# A minibinder against a Bacteroidota VOC domain-containing protein

The starting design was a 78-residue helical minibinder that laid its first two helices against a helix and a neighboring strand of the target, a VOC domain-containing protein from Bacteroidota. Every structure and effect on binding described here was computed rather than measured.

Target sequence: MFHIAFPILNLKETIKFYTKVLNATIGRSSSNWADFNLYGNQITVQVAGNFRKKTPVLGKEGVPLSHFGIVLELSEWHKTKQQMIANNIPFLVHPRIVFEGEVGEQHTFFVEDPNGYSIEFKGFKSLDKVFQSK

Starting design: SLSDEELAQLHLAEMTEYVRRARANGEHEISVEDLALIADVIFDDAPPDVARRGFALFLAAYRRHGGDPDRIRAALQQ

Computed backbone of the complex, before any changes:
Amino acid sequence: MFHIAFPILNLKETIKFYTKVLNATIGRSSSNWADFNLYGNQITVQVAGNFRKKTPVLGKEGVPLSHFGIVLELSEWHKTKQQMIANNIPFLVHPRIVFEGEVGEQHTFFVEDPNGYSIEFKGFKSLDKVFQSK
Amino acid sequence: SLSDEELAQLHLAEMTEYVRRARANGEHEISVEDLALIADVIFDDAPPDVARRGFALFLAAYRRHGGDPDRIRAALQQ
């Protein structure tokens, strides 16, 4: 289980995105913060005024340098991809296969949350391969 | 476009699926406050009277069936 916390602009919009679009559930909450259970990981968000950092991108694919993500079995990755489409969420980086046919083959896409944070979803045919080097 | 009744049924199904996800995540007891917060998010596009009645129906079904999403779904489809 992993934990991350970050500041946000608007609690209601963040809850809407994380629960309706990302399928998270709320653990604990208050008027200006909430804990999400996102695929078994704890995400804590807290309203902290008007701030936003634009994440630098890498290469012509535009991969955000600063992001967090969820690693899924491929079937769940496809379901999450379809959830983004069903909710009309534009892809920050479009669904694609990287390292196709090689060790480390994975499916990936990025979306942006309402606060400007970049979120990656990785899909592996088997979770045994997540740390495979050879 | 969806009628008020059709919109309410869609959102009641969304509420039920939220409860299913929460239970799968080990969250078997969801407070009234948390259910109200989720209902506010889910019914955001509905007229206020539709949202109030929808949440009241959902909460009654939730309490009656001990938060069991299959029983809640069945009760709300009547």

On binder helix 1, Y18, A22 and N25 gathered around the target's strand residue T25, while R21 hydrogen-bonded to the target backbone at T19 and N23. On helix 2, L37, I38 and V41 covered a patch around target I15 and I26. Binder D40 and D44 formed salt bridges with target K12.

## The target strand and the binder's surface

The first variant, Y18E+D34S, was predicted to bind far better than the start. Binder D34 had hydrogen-bonded to target S29. The smaller, neutral serine kept that partner, added hydrogen bonds involving backbone atoms with target G27 and S29, and rested against I26. Binder E18 only grazed target T19, giving up the tyrosine's packing and its bond to the I26 backbone. The contacts suggest that position 34 supplied the gain, although neither mutation was tried alone. This variant became the current lead.

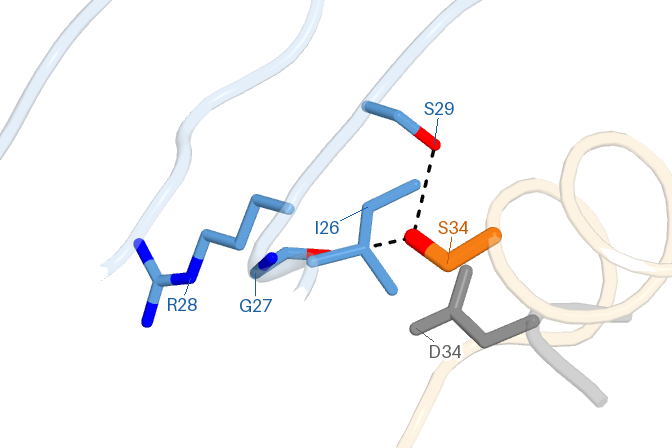
D34S beside target I26, G27 and S29, with the old side chain gray, the new one orange and target residues blue. These views use one predicted model apiece and draw its polar contacts as dashes; the text counts only contacts that most of the models share.

L10E+H11R+R63Q ranked higher than the current lead and was carried forward. None of these binder positions, on helices 1 and 3, touched the target consistently before or after, so the contacts do not explain the gain.

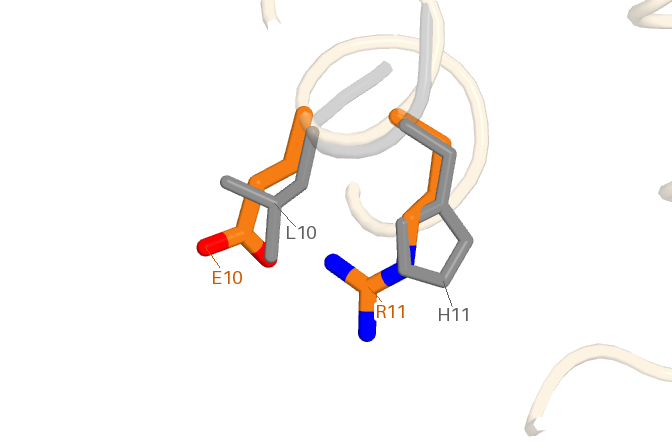
L10E and H11R, with no target residue near enough to draw.

E18Y+S34N left predicted binding about the same and was not kept. The restored tyrosine again lay on target T25 and bonded to the I26 backbone, while asparagine, like serine, engaged target I26, G27 and S29. The two pairings appear to be comparable ways of meeting the strand.

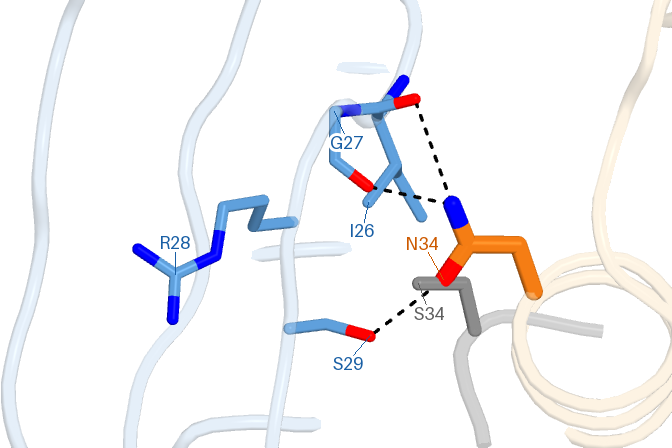
S34N beside target I26, G27 and S29.

## Along the target helix and its adjoining loops

R21H+A22F+E33N was predicted to weaken binding sharply, and the variant could not be placed reliably on the target. In the current lead, R21 had bonded to the target backbone at T19, N23 and A24, A22 had brushed target T25, and E33 had touched target S30. Histidine may be too short to replace arginine, or phenylalanine too large for alanine's space.

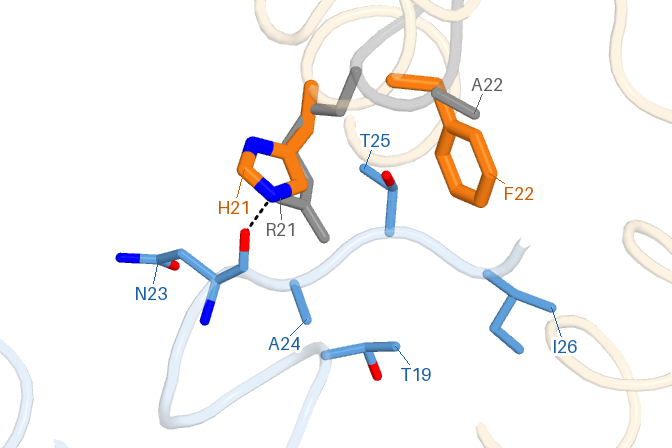
R21H and A22F near target T19, N23, A24 and T25.

E18A+V41I+I42K+D44N also ranked far lower, with no dependable binding arrangement. Binder E18 and I42 had made only glancing contacts, but V41 had sat on target I15 and K16, and D44 had paired with target K12. Losing that acid while adding a lysine near a lysine-rich helix plausibly worsened the charge match.

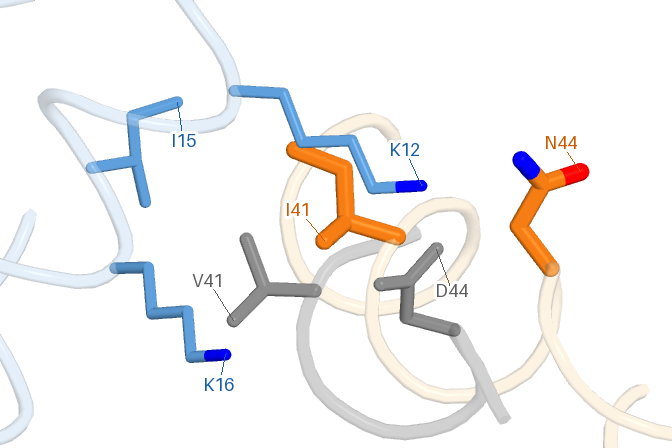
V41I and D44N, overlaid on the earlier design's pose, near target K12, I15 and K16.

S34N+D44E was expected to reduce affinity greatly. It replaced the serine bonded to target G27 and S29 and the aspartate paired with target K12, and the new contacts were uncertain. Both changes are chemically mild, and the old contacts offer no clear reason for the drop.

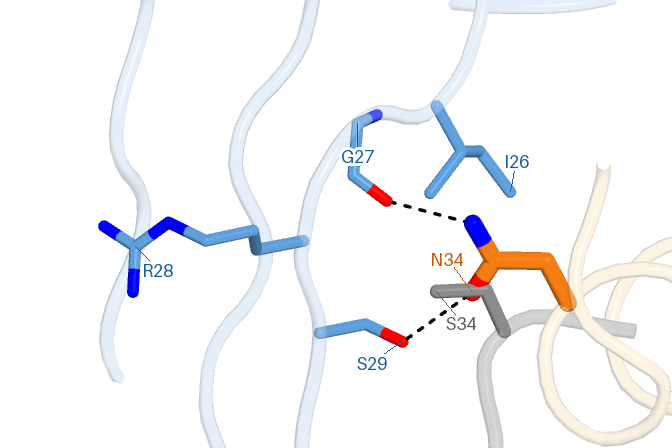
S34N alongside target I26 through S29.

L37F+D40R+V41I+D44P was predicted to bind far worse, without a trustworthy placement. Binder L37 and V41 had flanked target I15, and both aspartates had contacted target K12. Arginine could repel that lysine, proline removes a charge and constrains the backbone, and the larger hydrophobic residues might crowd the patch.

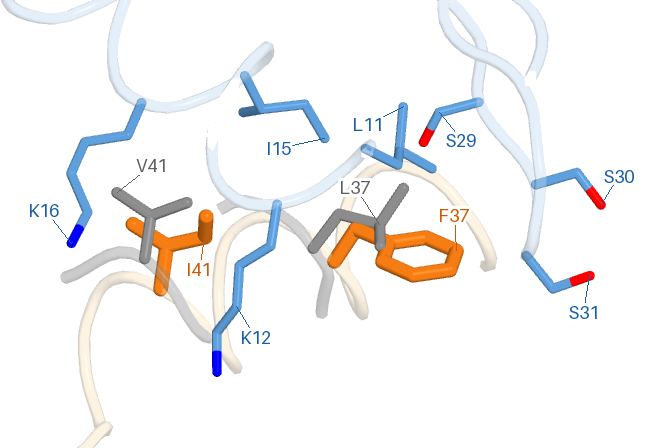
L37F and V41I near target L11, K12, I15 and K16.

## The binder's loops and their neighbors

E18Y+E27Q+S34N+D44E was predicted to strengthen binding and became the current lead. Binder E27 had merely leaned on target G27, whereas Q27, whose amide can donate hydrogen bonds, bonded to target T25 and the I26 backbone. The longer E44 kept the salt bridge to target K12 and also reached K16, though it approached the like-charged E13. Binder Y18 regained target T25 and I26, and N34 retained serine's partners.

Since E18Y+S34N had made little difference, the gain probably came from E27Q, D44E or both. S34N+D44E had fared badly without the other two mutations, so its effect evidently depended on context.

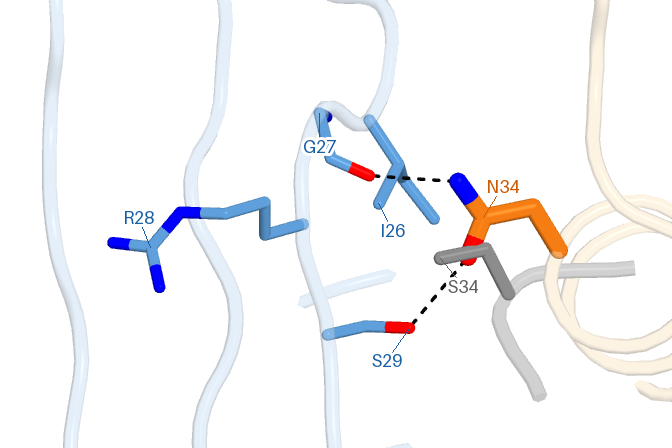
S34N with target I26, G27, R28 and S29.

Y18M+N34Y+E44Q ranked far below the new lead, and its position on the target was unresolved. Methionine lacks the hydroxyl that had bonded to target I26, tyrosine may not fit asparagine's place by target G27, and glutamine cannot form salt bridges with target K12 and K16. Any of these could have contributed.

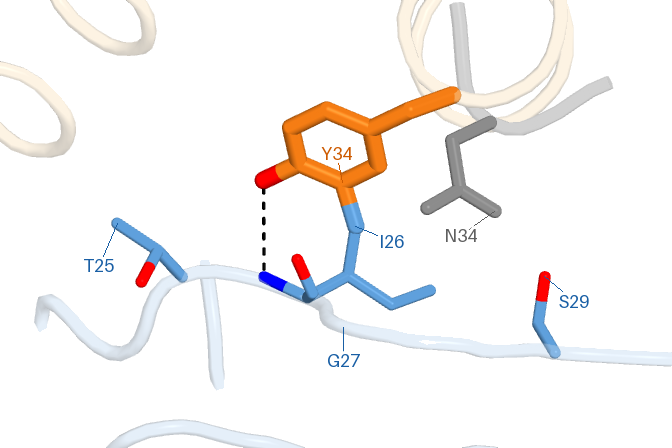
N34Y near target T25, I26, G27 and S29.

R21W+L37F was predicted to diminish binding greatly and gave no reliable complex. Tryptophan probably could not reproduce arginine's bonds to the backbone of target T19 and N23, at the helix end. Phenylalanine may also have fitted target I15 less well than leucine.

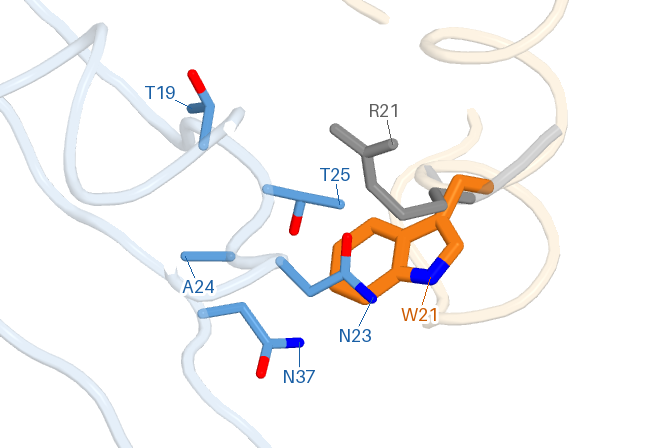
R21W near target T19, N23, T25 and N37.

E10A+A24R+E44D+A74R was expected to reduce affinity. Binder positions 10, 24 and 74 made no lasting target contact in either form. The shorter D44 held target K12 but lost K16, which paired with binder D45 instead, and binder D40 stopped packing against K12. Shortening the acid may have mattered, but so may the added positive charge.

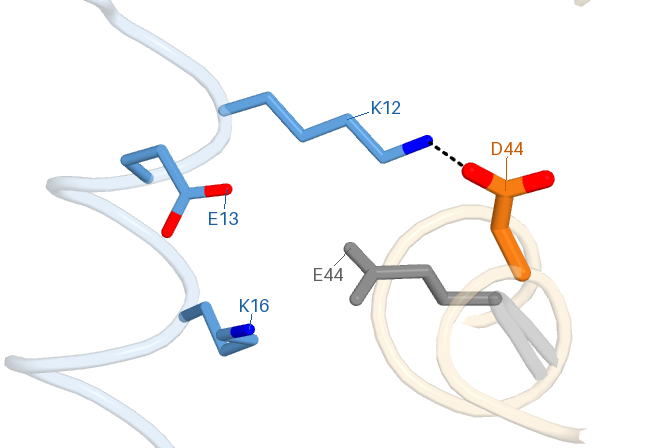
E44D beside target K12, E13 and K16.

R21M+N34M+E44P ranked far lower, with no clear binding mode. It removed side chains that had bonded to the target's helix end, to its G27 and S29, and to its K12 and K16. Nonpolar replacements presumably could not make up for those interactions.

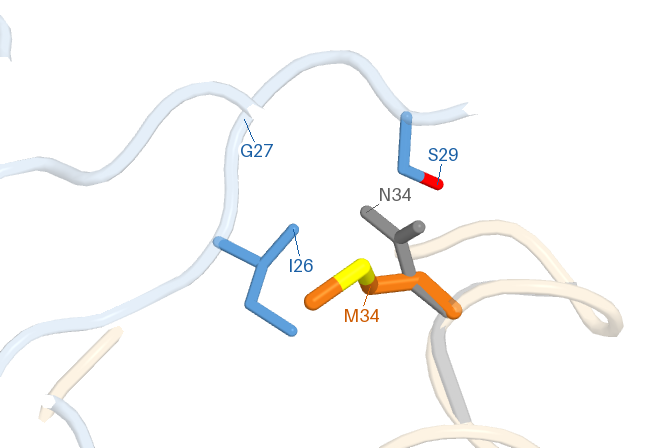
N34M, overlaid on the earlier design's pose, near target I26, G27 and S29.

R21F+Q27L+E44I was likewise predicted to bind far worse, and its contacts could not be assigned. Leucine cannot make glutamine's hydrogen bonds to target T25 and I26. The binder's backbone-binding arginine and lysine-binding glutamate went too, so the cause could not be narrowed down.

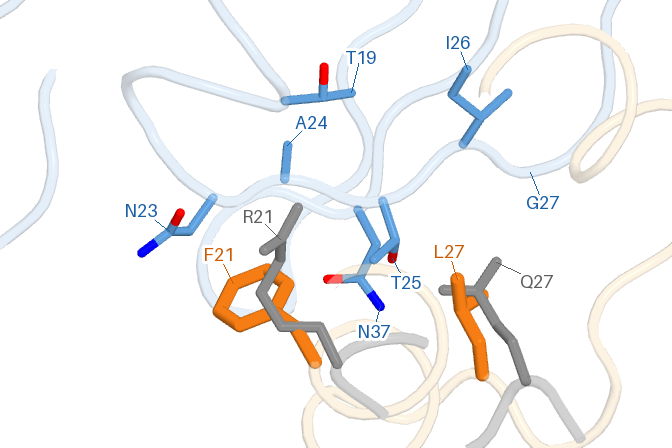
R21F and Q27L, overlaid on the earlier design's pose, near target T19, N23, T25 and I26.

## The patch around target I15

A22L+L37Y+D40N was predicted to weaken binding greatly. Binder L22 still touched target T25, and Y37 stayed on target I15 while adding a hydrogen bond to the S30 backbone. However, N40 lost the aspartate's hold on target K12, and binder E44 lost its bridge to the same lysine. The lost charge pairing may have outweighed the new bond.

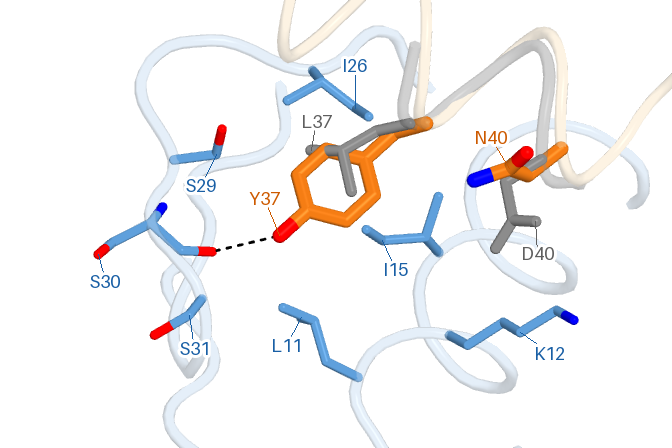
L37Y and D40N near target K12, I15, I26 and S30.

R21F+A22L+Q27I+L37F ranked far lower and could not be positioned with confidence. It removed the hydrogen-bonding groups of binder R21 and Q27 and enlarged the residues facing target T25 and I15. Extra hydrophobic bulk again seemed a poor substitute for polar contacts.

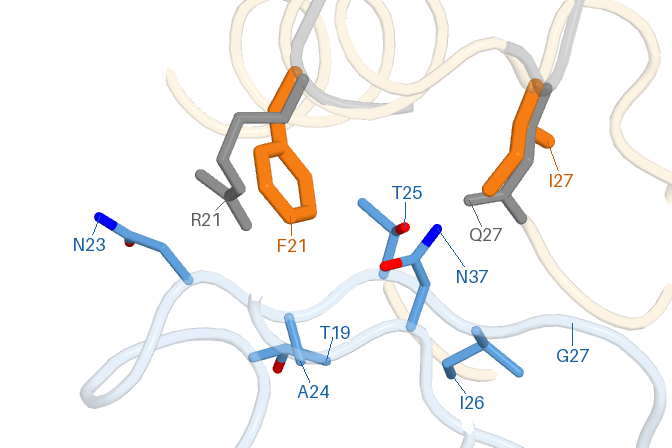
R21F and Q27I, overlaid on the earlier design's pose, near target T19, N23, T25 and I26.

L37A+E44L was expected to reduce affinity sharply. Alanine lost leucine's contact with target I15 and only skimmed I26. Binder L44 brushed target K16 where glutamate had formed salt bridges, and binder D40 no longer packed against target K12. Lost packing and lost charge were both plausible causes.

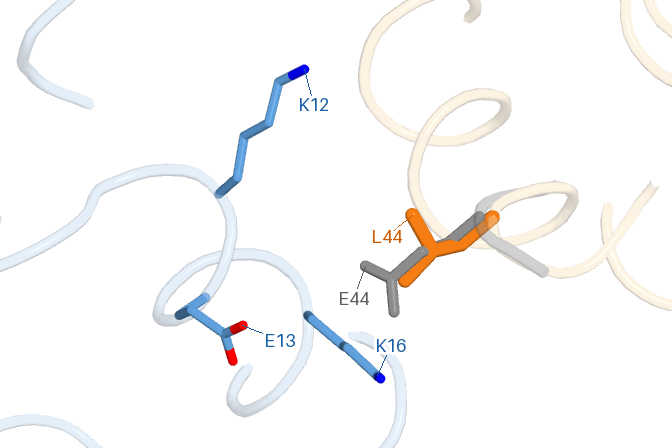
E44L beside target K12, E13 and K16.

## The whole interface

The best design came from the E18Y+E27Q+S34N+D44E variant and was predicted to bind far better than the start, with a confidently modelled interface. Its net mutations were L10E+H11R+E27Q+D34N+D44E+R63Q.

Final design: SLSDEELAQERLAEMTEYVRRARANGQHEISVENLALIADVIFEDAPPDVARRGFALFLAAYQRHGGDPDRIRAALQQ

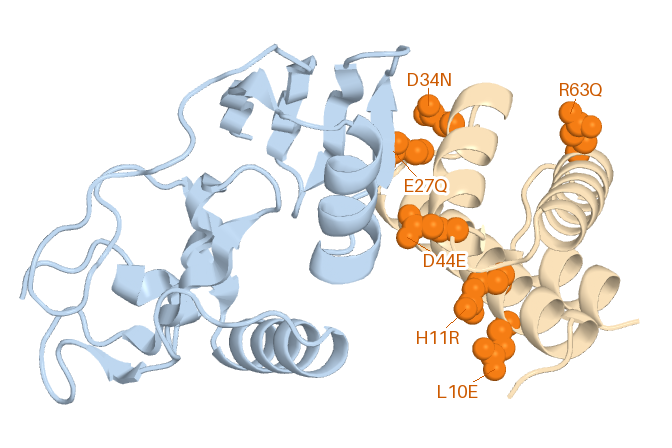
The final complex, with the target pale blue, the binder pale orange and side chains that differ from the start as orange spheres.

The predictions favor a modest hydrophobic center, binder L37, I38 and V41, surrounded by polar contacts. Along the target strand, they favor hydrogen-bond donors: binder N25, Q27 and a small neutral serine or asparagine at 34. Binder Y18 suited this strand too, although glutamate was tolerated there alongside S34. At the target helix, they favor arginine at binder position 21 for the backbone, and acids at 40 and 44 for target K12 and K16.

They disfavor aromatic residues or alanine at binder position 37, bulky residues at 22 or 34, replacement of R21, and loss of either acid. Because every variant combined mutations, these preferences are inferences from patterns rather than isolated effects.